# Designing a helical minibinder against a YhbY family protein

An isoleucine on a β-strand is the one large hydrophobic side chain in an otherwise mostly polar site on this target, a YhbY family putative RNA-binding protein from Bombilactobacillus. Beside the strand lies a helix rich in lysine and arginine. The binder is a helical miniprotein of 74 residues. All structures and changes in binding described here are computed predictions, not experimental observations.

Target sequence: MLNKQQQRFLKKRAQKLPASLQIGKNGLAVTNLEQLQQQLNNQELVKVSVLQNAIVSPIDVITAVQNFDRRILKIQAIGRVIVFYKRAPQKAKRNLSLEVDQIR

Starting binder: NRLAKFMRIAARLLRRYYPGGEFTDEDVEDVVDAAQILVEDQEGVELTEEEMRRFRRRFRRYVRRLRRLLRRLQ

A model of the two together, with the target as the first chain:
């Protein structure tokens, strides 16, 4: 669970983060969820854009992502842009989460 | 001055990302947080908790007025 200062830190880091995953008309296929999970396992913070042609809403995406991997946290959702955070399971990939852990 | 900048940015985010006027209280809080970060980046300083309490209160008042207006236009 992230405290208020940790969430603020992640929201600031996410501000300049480009969207690295787009959810379009093929949206919530398992391959998209696996792709998001893989990016999070490596980068720990991922910005997702739900395209206008998507058959799913941003809320549907958040729900599906969290059901797929309960370790994925929603940090921010504004309009059709969603930021997710996950502590990498491999210690060698934990760069952002180590910074987050130092914030009280 | 910072309040005016915050209000302009927050209102712009709300209109840009929620053009249909459908947004939850959680959406509003995400907009407030995003506006705070943008103002802080532009000003080069962090806003105090006191300032943010005032800004959030003012923006919530704006949102209440906006929601009432949108309901009347239905």
């Amino acid at each position: 669970m992230l405290n208020k200062q940790q969430q603020r830190f992640l929201k600031k880091r996410a501000q300049k983060l480009p969207a690295s995953l787009q959810i379009g008309k093929n949206g919530l296929a398992v391959t998209n969820l696996e792709q998001l999970q893989q990016q999070l396992n490596n980068q720990e913070l991922v910005k997702v854009s739900v395209l206008q042609n998507a058959i799913v809403s941003p809320i549907d995406v958040i729900t599906a992502v969290q059901n797929f991997d309960r370790r994925i946290l929603k940090i921010q959702a504004i309009g059709r842009v969603i930021v997710f955070y996950k502590r990498a399971p491999q210690k060698a990939k934990r760069n952002l989460s180590l910074e987050v852990d130092q914030i009280r | 001055n910072r309040l005016a900048k915050f209000m302009r940015i927050a209102a712009r985010l709300l209109r840009r990302y929620y053009p249909g006027g459908e947004f939850t209280d959680e959406d509003v809080e995400d907009v407030v947080d995003a506006a705070q970060i943008l103002v802080e980046d532009q000003e080069g300083v962090e806003l105090t908790e006191e300032e943010m309490r005032r800004f959030r209160r003012r923006f919530r008042r704006y949102v209440r007025r906006l929601r009432r207006l949108l309901r009347r236009l239905q």

On the target, the strand runs from K74 to that isoleucine, I78, and leads into a loop at G79. The helix presents R8, K11, K12 and Q15.

In the starting model, the binder's Y17 rests on target I78 and G79, and its Y18 hydrogen-bonds to the G79 backbone. The binder's second helix supplies the rest. Its E26 and D30 form salt bridges with target K74, D33 with K11, and E40 with R8. Binder D30 also hydrogen-bonds to the backbone of target A77, and binder I37 lies against target K11, K12 and Q15.

Every substitution is in the binder. Each mutant is built from and compared with the working design, the best one so far.

## I9V and D41E

The I9V and D41E mutant scores about level with the starting design, which remains the working design. Binder position 9, in the first helix, makes no lasting target contact as either residue. In the second helix, the longer E41 just grazes target Q15, and binder D30 newly packs against target Q76, but these additions bring no evident gain.

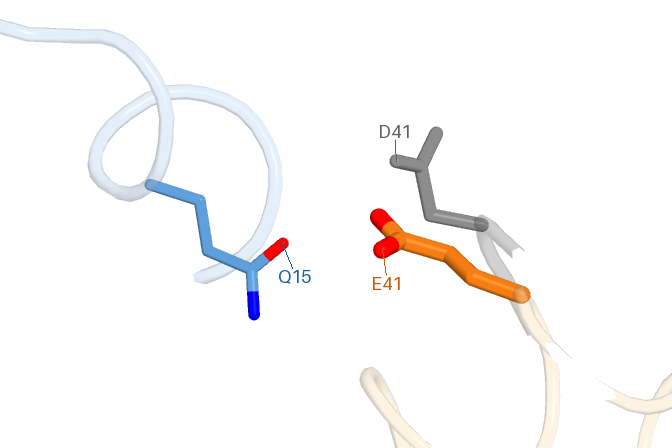
D41E near target Q15, with the old side chain in gray, the new one in orange and target residues in blue. Each close-up shows one of several predicted models, with close polar atoms joined by dashes; the text follows the consensus of the predictions, so the two can differ.

## R15Q

R15Q leaves the score essentially unchanged and is not kept. Removing a positive charge might seem useful against a basic target, but this first-helix position of the binder stays off the interface as arginine and as glutamine.

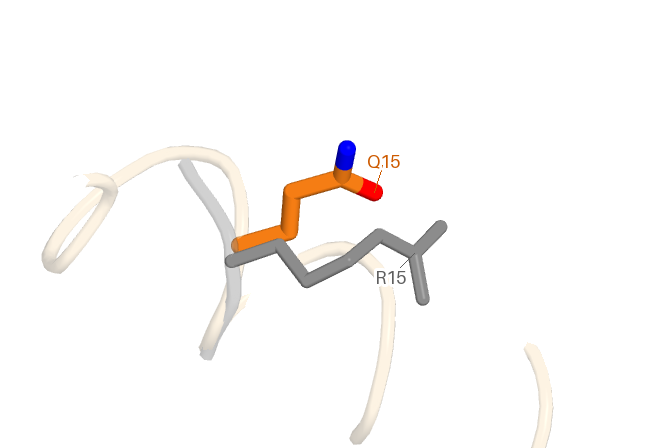
R15Q, with no target residue close enough to be drawn.

## A34V

With A34V, the mutant scores above the working design and replaces it. Alanine, in the binder's second helix, only brushes target Q15, Q76 and I78, whereas valine packs against Q76 and I78. Its two extra methyl groups probably fill space beside the hydrophobic I78. The gain comes even though binder D30 loses its salt bridge to target K74 and binder I37 loses its packing on target Q15.

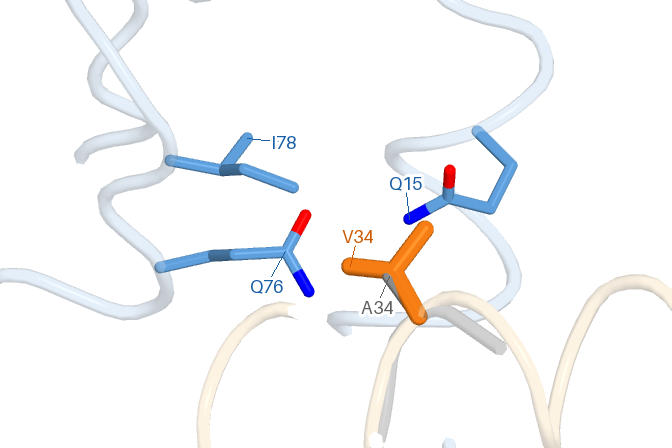
A34V beside target Q15, Q76 and I78.

## V34G and E46R

Together, V34G and E46R score far below the working design and are discarded. The mutant has no reliable pose, so its contacts cannot be read. Glycine removes the side chain that met target Q76 and I78, and tends to destabilize helices. E46R puts a positive charge at a binder loop position that lay just within reach of target R8. Either substitution could be responsible.

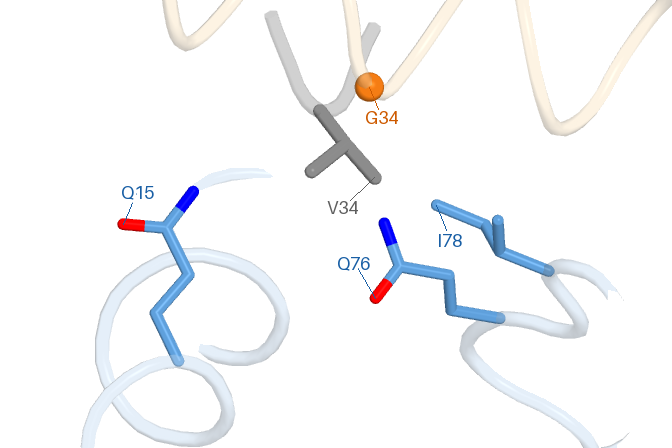
V34G with target Q15, Q76 and I78.

## E40K

E40K also scores far below the working design, which stays as it is. Binder E40, in the second helix, forms a salt bridge with target R8, and with lysine there the model cannot place the binder confidently. The likely reason is that attraction becomes repulsion beside an already basic helix.

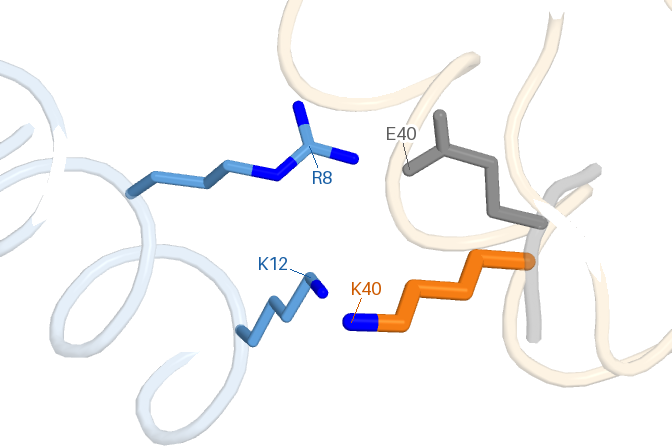
E40K laid onto the earlier design's pose, with target R8 and K12.

## Y17A

The Y17A mutant scores above the working design, and the substitution joins A34V. Tyrosine, in the binder's first helix, packs on target I78 and G79, while alanine keeps only the I78 contact. Other residues gain: binder Y18 adds a hydrogen bond to the target A77 backbone, and binder D30 forms salt bridges with target K11 and K74. Removing the bulky ring may let its neighbours settle more closely against the target.

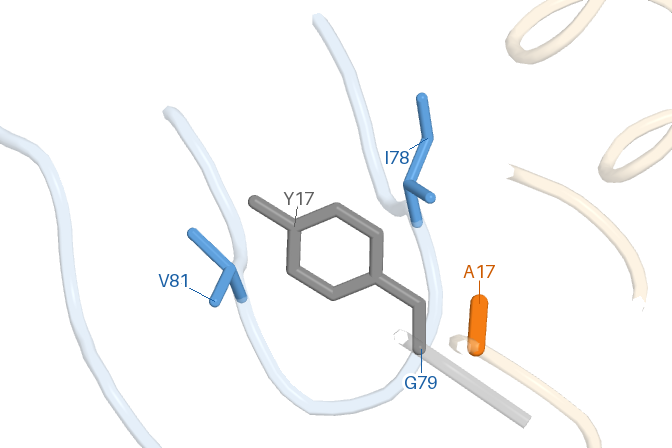
Y17A beside target I78, G79 and V81.

## L38E

L38E scores on a par with the working design and is set aside. Neither leucine nor glutamate at this position in the binder's second helix holds a target contact. The added negative charge finds no partner, which may be why it does not help.

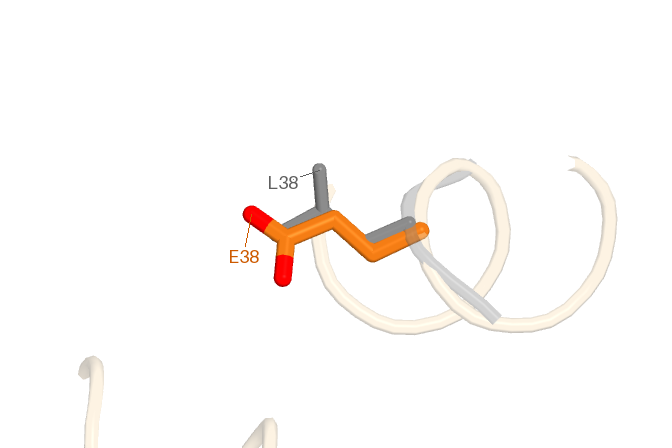
L38E, with no target residue near enough to appear.

## Y18I

Y18I drops the score far below that of the working design, so tyrosine stays. From a binder loop, Y18 hydrogen-bonds to the backbone of target A77 and G79 and packs on I78 and G79. Isoleucine retains none of these contacts. It is shorter and has no hydroxyl, which suggests that this spot needs reach and hydrogen bonding as well as hydrophobic surface.

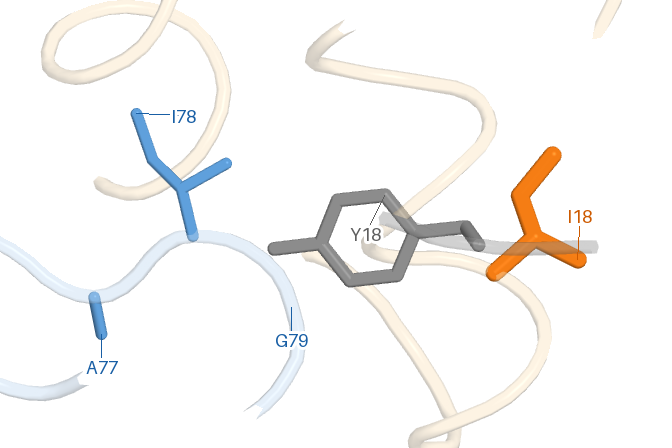
Y18I with target A77, I78 and G79.

## Q36F

The score hardly moves with Q36F, and the working design is unchanged. Glutamine, in the binder's second helix, only skims target R8, and phenylalanine does the same. An aromatic ring can stack against arginine, but no such close pairing appears here.

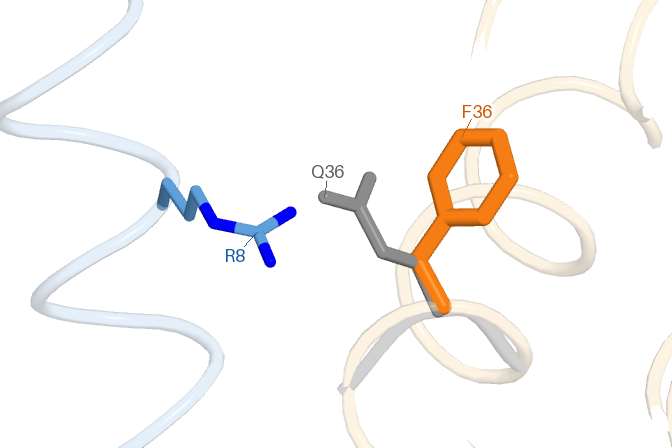
Q36F near target R8.

## Q36E and D41E

Combining Q36E with D41E gives a mutant that scores above the working design, and both substitutions are carried forward. Binder E36 turns a glancing contact with target R8 into a salt bridge, and binder I37 now packs on R8 too. Position 41 has no stable target contact before or after. The contacts point toward E36, and D41E brought no gain alongside I9V, but neither substitution is tested alone, so the credit belongs to the pair.

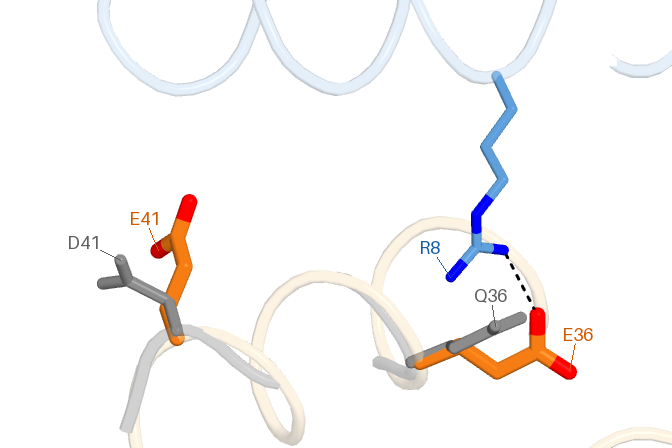
Q36E and D41E, with target R8.

## I37E

I37E scores far below the working design and is rejected. Isoleucine, in the binder's second helix, packs against target R8, K11 and K12, and the glutamate mutant yields no dependable pose. An acid might look ideal among these basic residues, but their charges sit at the ends of long hydrocarbon stems. Binder I37 probably covers those stems, a role that a charged side chain fills poorly.

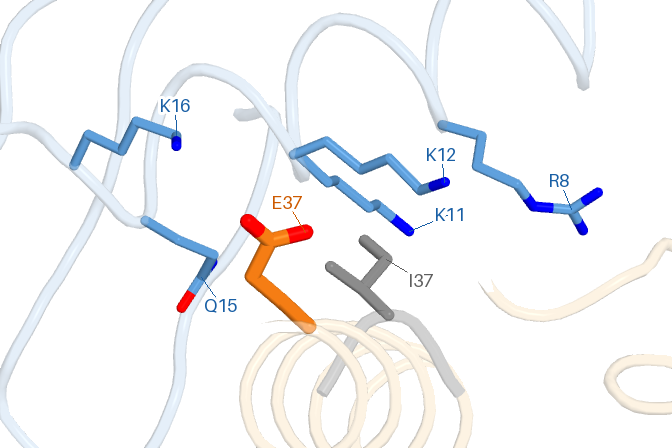
I37E among target R8, K11, K12, Q15 and K16.

## E36M

The E36M mutant scores about the same as the working design, which keeps its glutamate. Methionine makes only faint contact with target R8, so the salt bridge is gone, as is the packing of binder I37 on R8. An unfavorable approach between binder R56 and target R8 also disappears, perhaps offsetting those losses. The E36 salt bridge therefore looks dispensable and may not explain the earlier gain from Q36E and D41E.

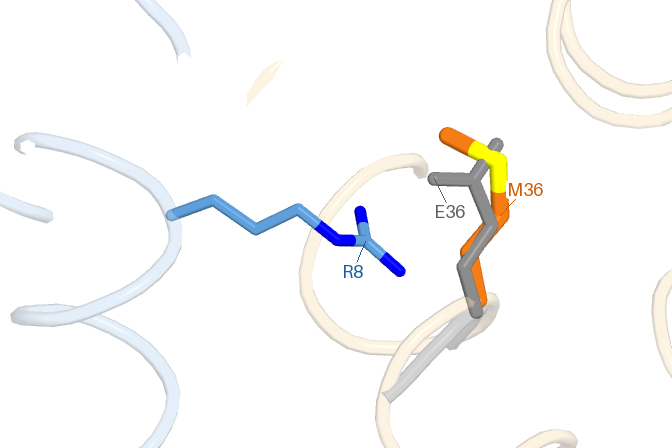
E36M beside target R8.

## V34T and I37L

Paired, V34T and I37L score below the working design, and neither is adopted. In the working design, binder V34 packs on target Q15, Q76 and I78. Threonine keeps the I78 contact and hydrogen-bonds to Q76, but no longer packs on Q15 or Q76, and binder D30 loses its packing on I78. L37 meets the same target residues as I37: R8, K11 and K12. The added polarity at position 34 may be the cost, though leucine's different shape could matter too.

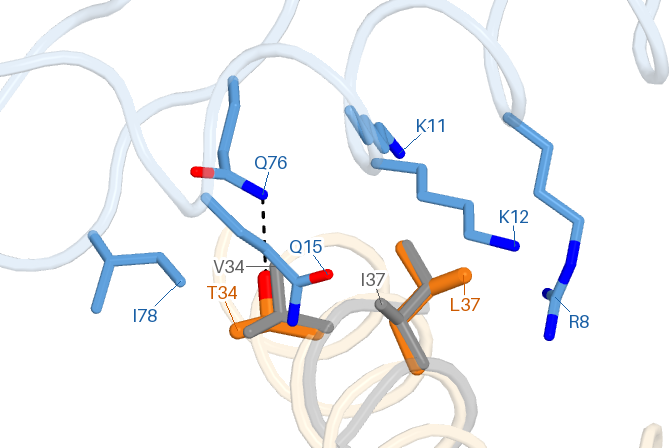
V34T and I37L with target R8, K11, K12, Q15, Q76 and I78.

## E26D

E26D ends up roughly even with the working design and is not retained. Glutamate, in the binder's second helix, forms a salt bridge with target K74, while the shorter aspartate makes no lasting contact. This bridge seems to add little, possibly because binder D30 also pairs with K74.

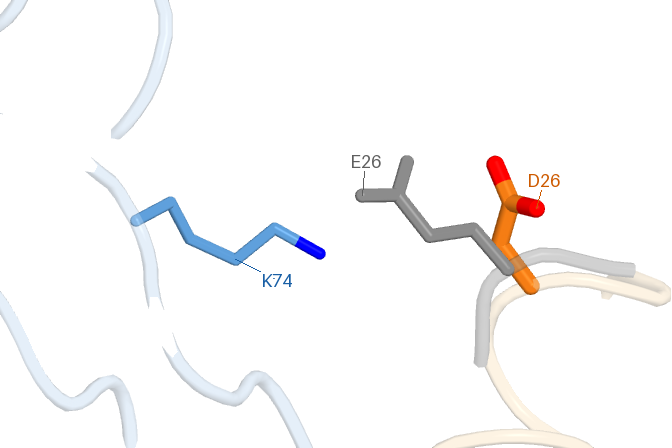
E26D near target K74.

## E26K and V34A

A mutant carrying E26K and V34A scores below the working design and is dropped. Binder K26 loses the salt bridge to target K74, and A34 only brushes target Q15, Q76 and I78. Binder D30 gains packing on target A77 and binder I37 on Q15, but D30 loses its bridge to target K11 and binder V31 comes away from I78. The earlier benefit of A34V makes its reversal a plausible cause, although the charge reversal at position 26 may contribute.

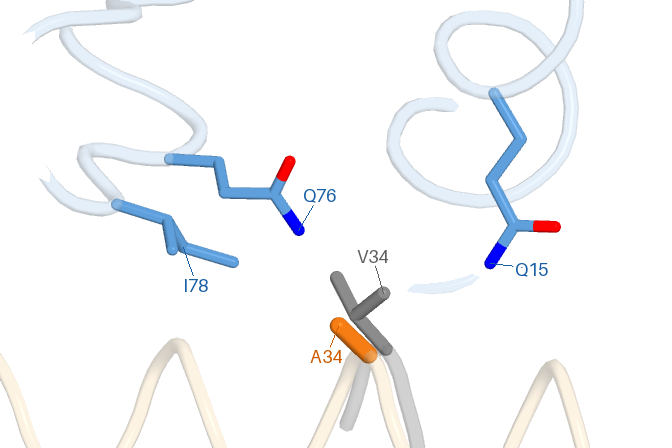
V34A with target Q15, Q76 and I78.

## V34I and E40K

V34I with E40K scores far below the working design, which stands. Binder V34 packed on target Q15, Q76 and I78, and binder E40 paired with target R8, but the mutant has no trustworthy pose. E40K alone had the same effect, so this result says little about whether isoleucine suits position 34.

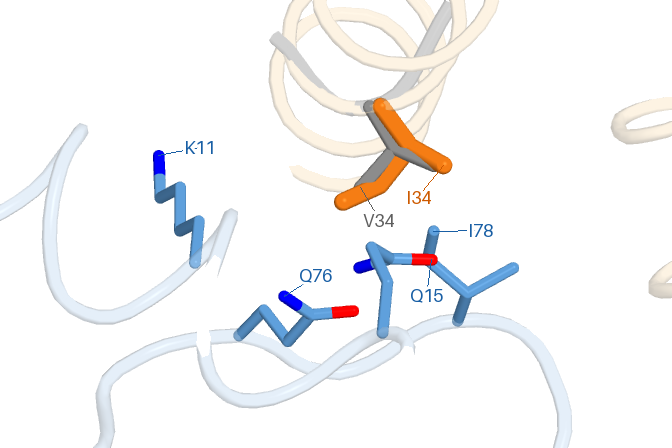
V34I with target K11, Q15, Q76 and I78.

## The final design

The best design overall carries Y17A, A34V, Q36E and D41E. It scores far above the starting design, and its interface is predicted with confidence.

Final binder: NRLAKFMRIAARLLRRAYPGGEFTDEDVEDVVDVAEILVEEQEGVELTEEEMRRFRRRFRRYVRRLRRLLRRLQ

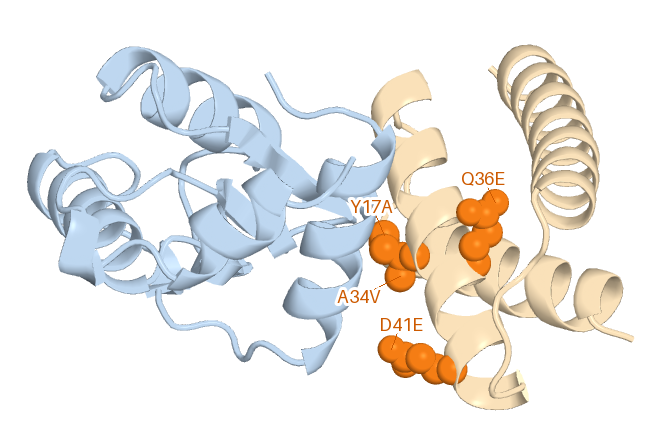
The whole final complex, with the target in pale blue, the binder in pale orange and the side chains that differ from the start as orange spheres.

## What this target wants from a binder

Around target I78, the predictions favor compact nonpolar side chains: valine over alanine at binder position 34, and alanine over tyrosine at 17, with binder V31 adding to the packing. They favor keeping binder Y18, which reaches the backbone of target A77 and G79 where isoleucine does not.

Along the target's basic helix, they favor a hydrophobic residue at binder position 37 with acids around it. Binder E40 pairs with target R8, D33 with K11, and D30 with both K11 and K74, although D30 and D33 are never substituted. The salt bridges from binder E26 and E36 can each be lost at little predicted cost, and substitutions off the interface, at binder positions 15 and 38, change little.

The clearest things to avoid, according to the predictions, are lysine at binder position 40, glutamate at 37 and isoleucine at 18. Glycine or threonine at 34 is also suspect, though each is tested only alongside another substitution.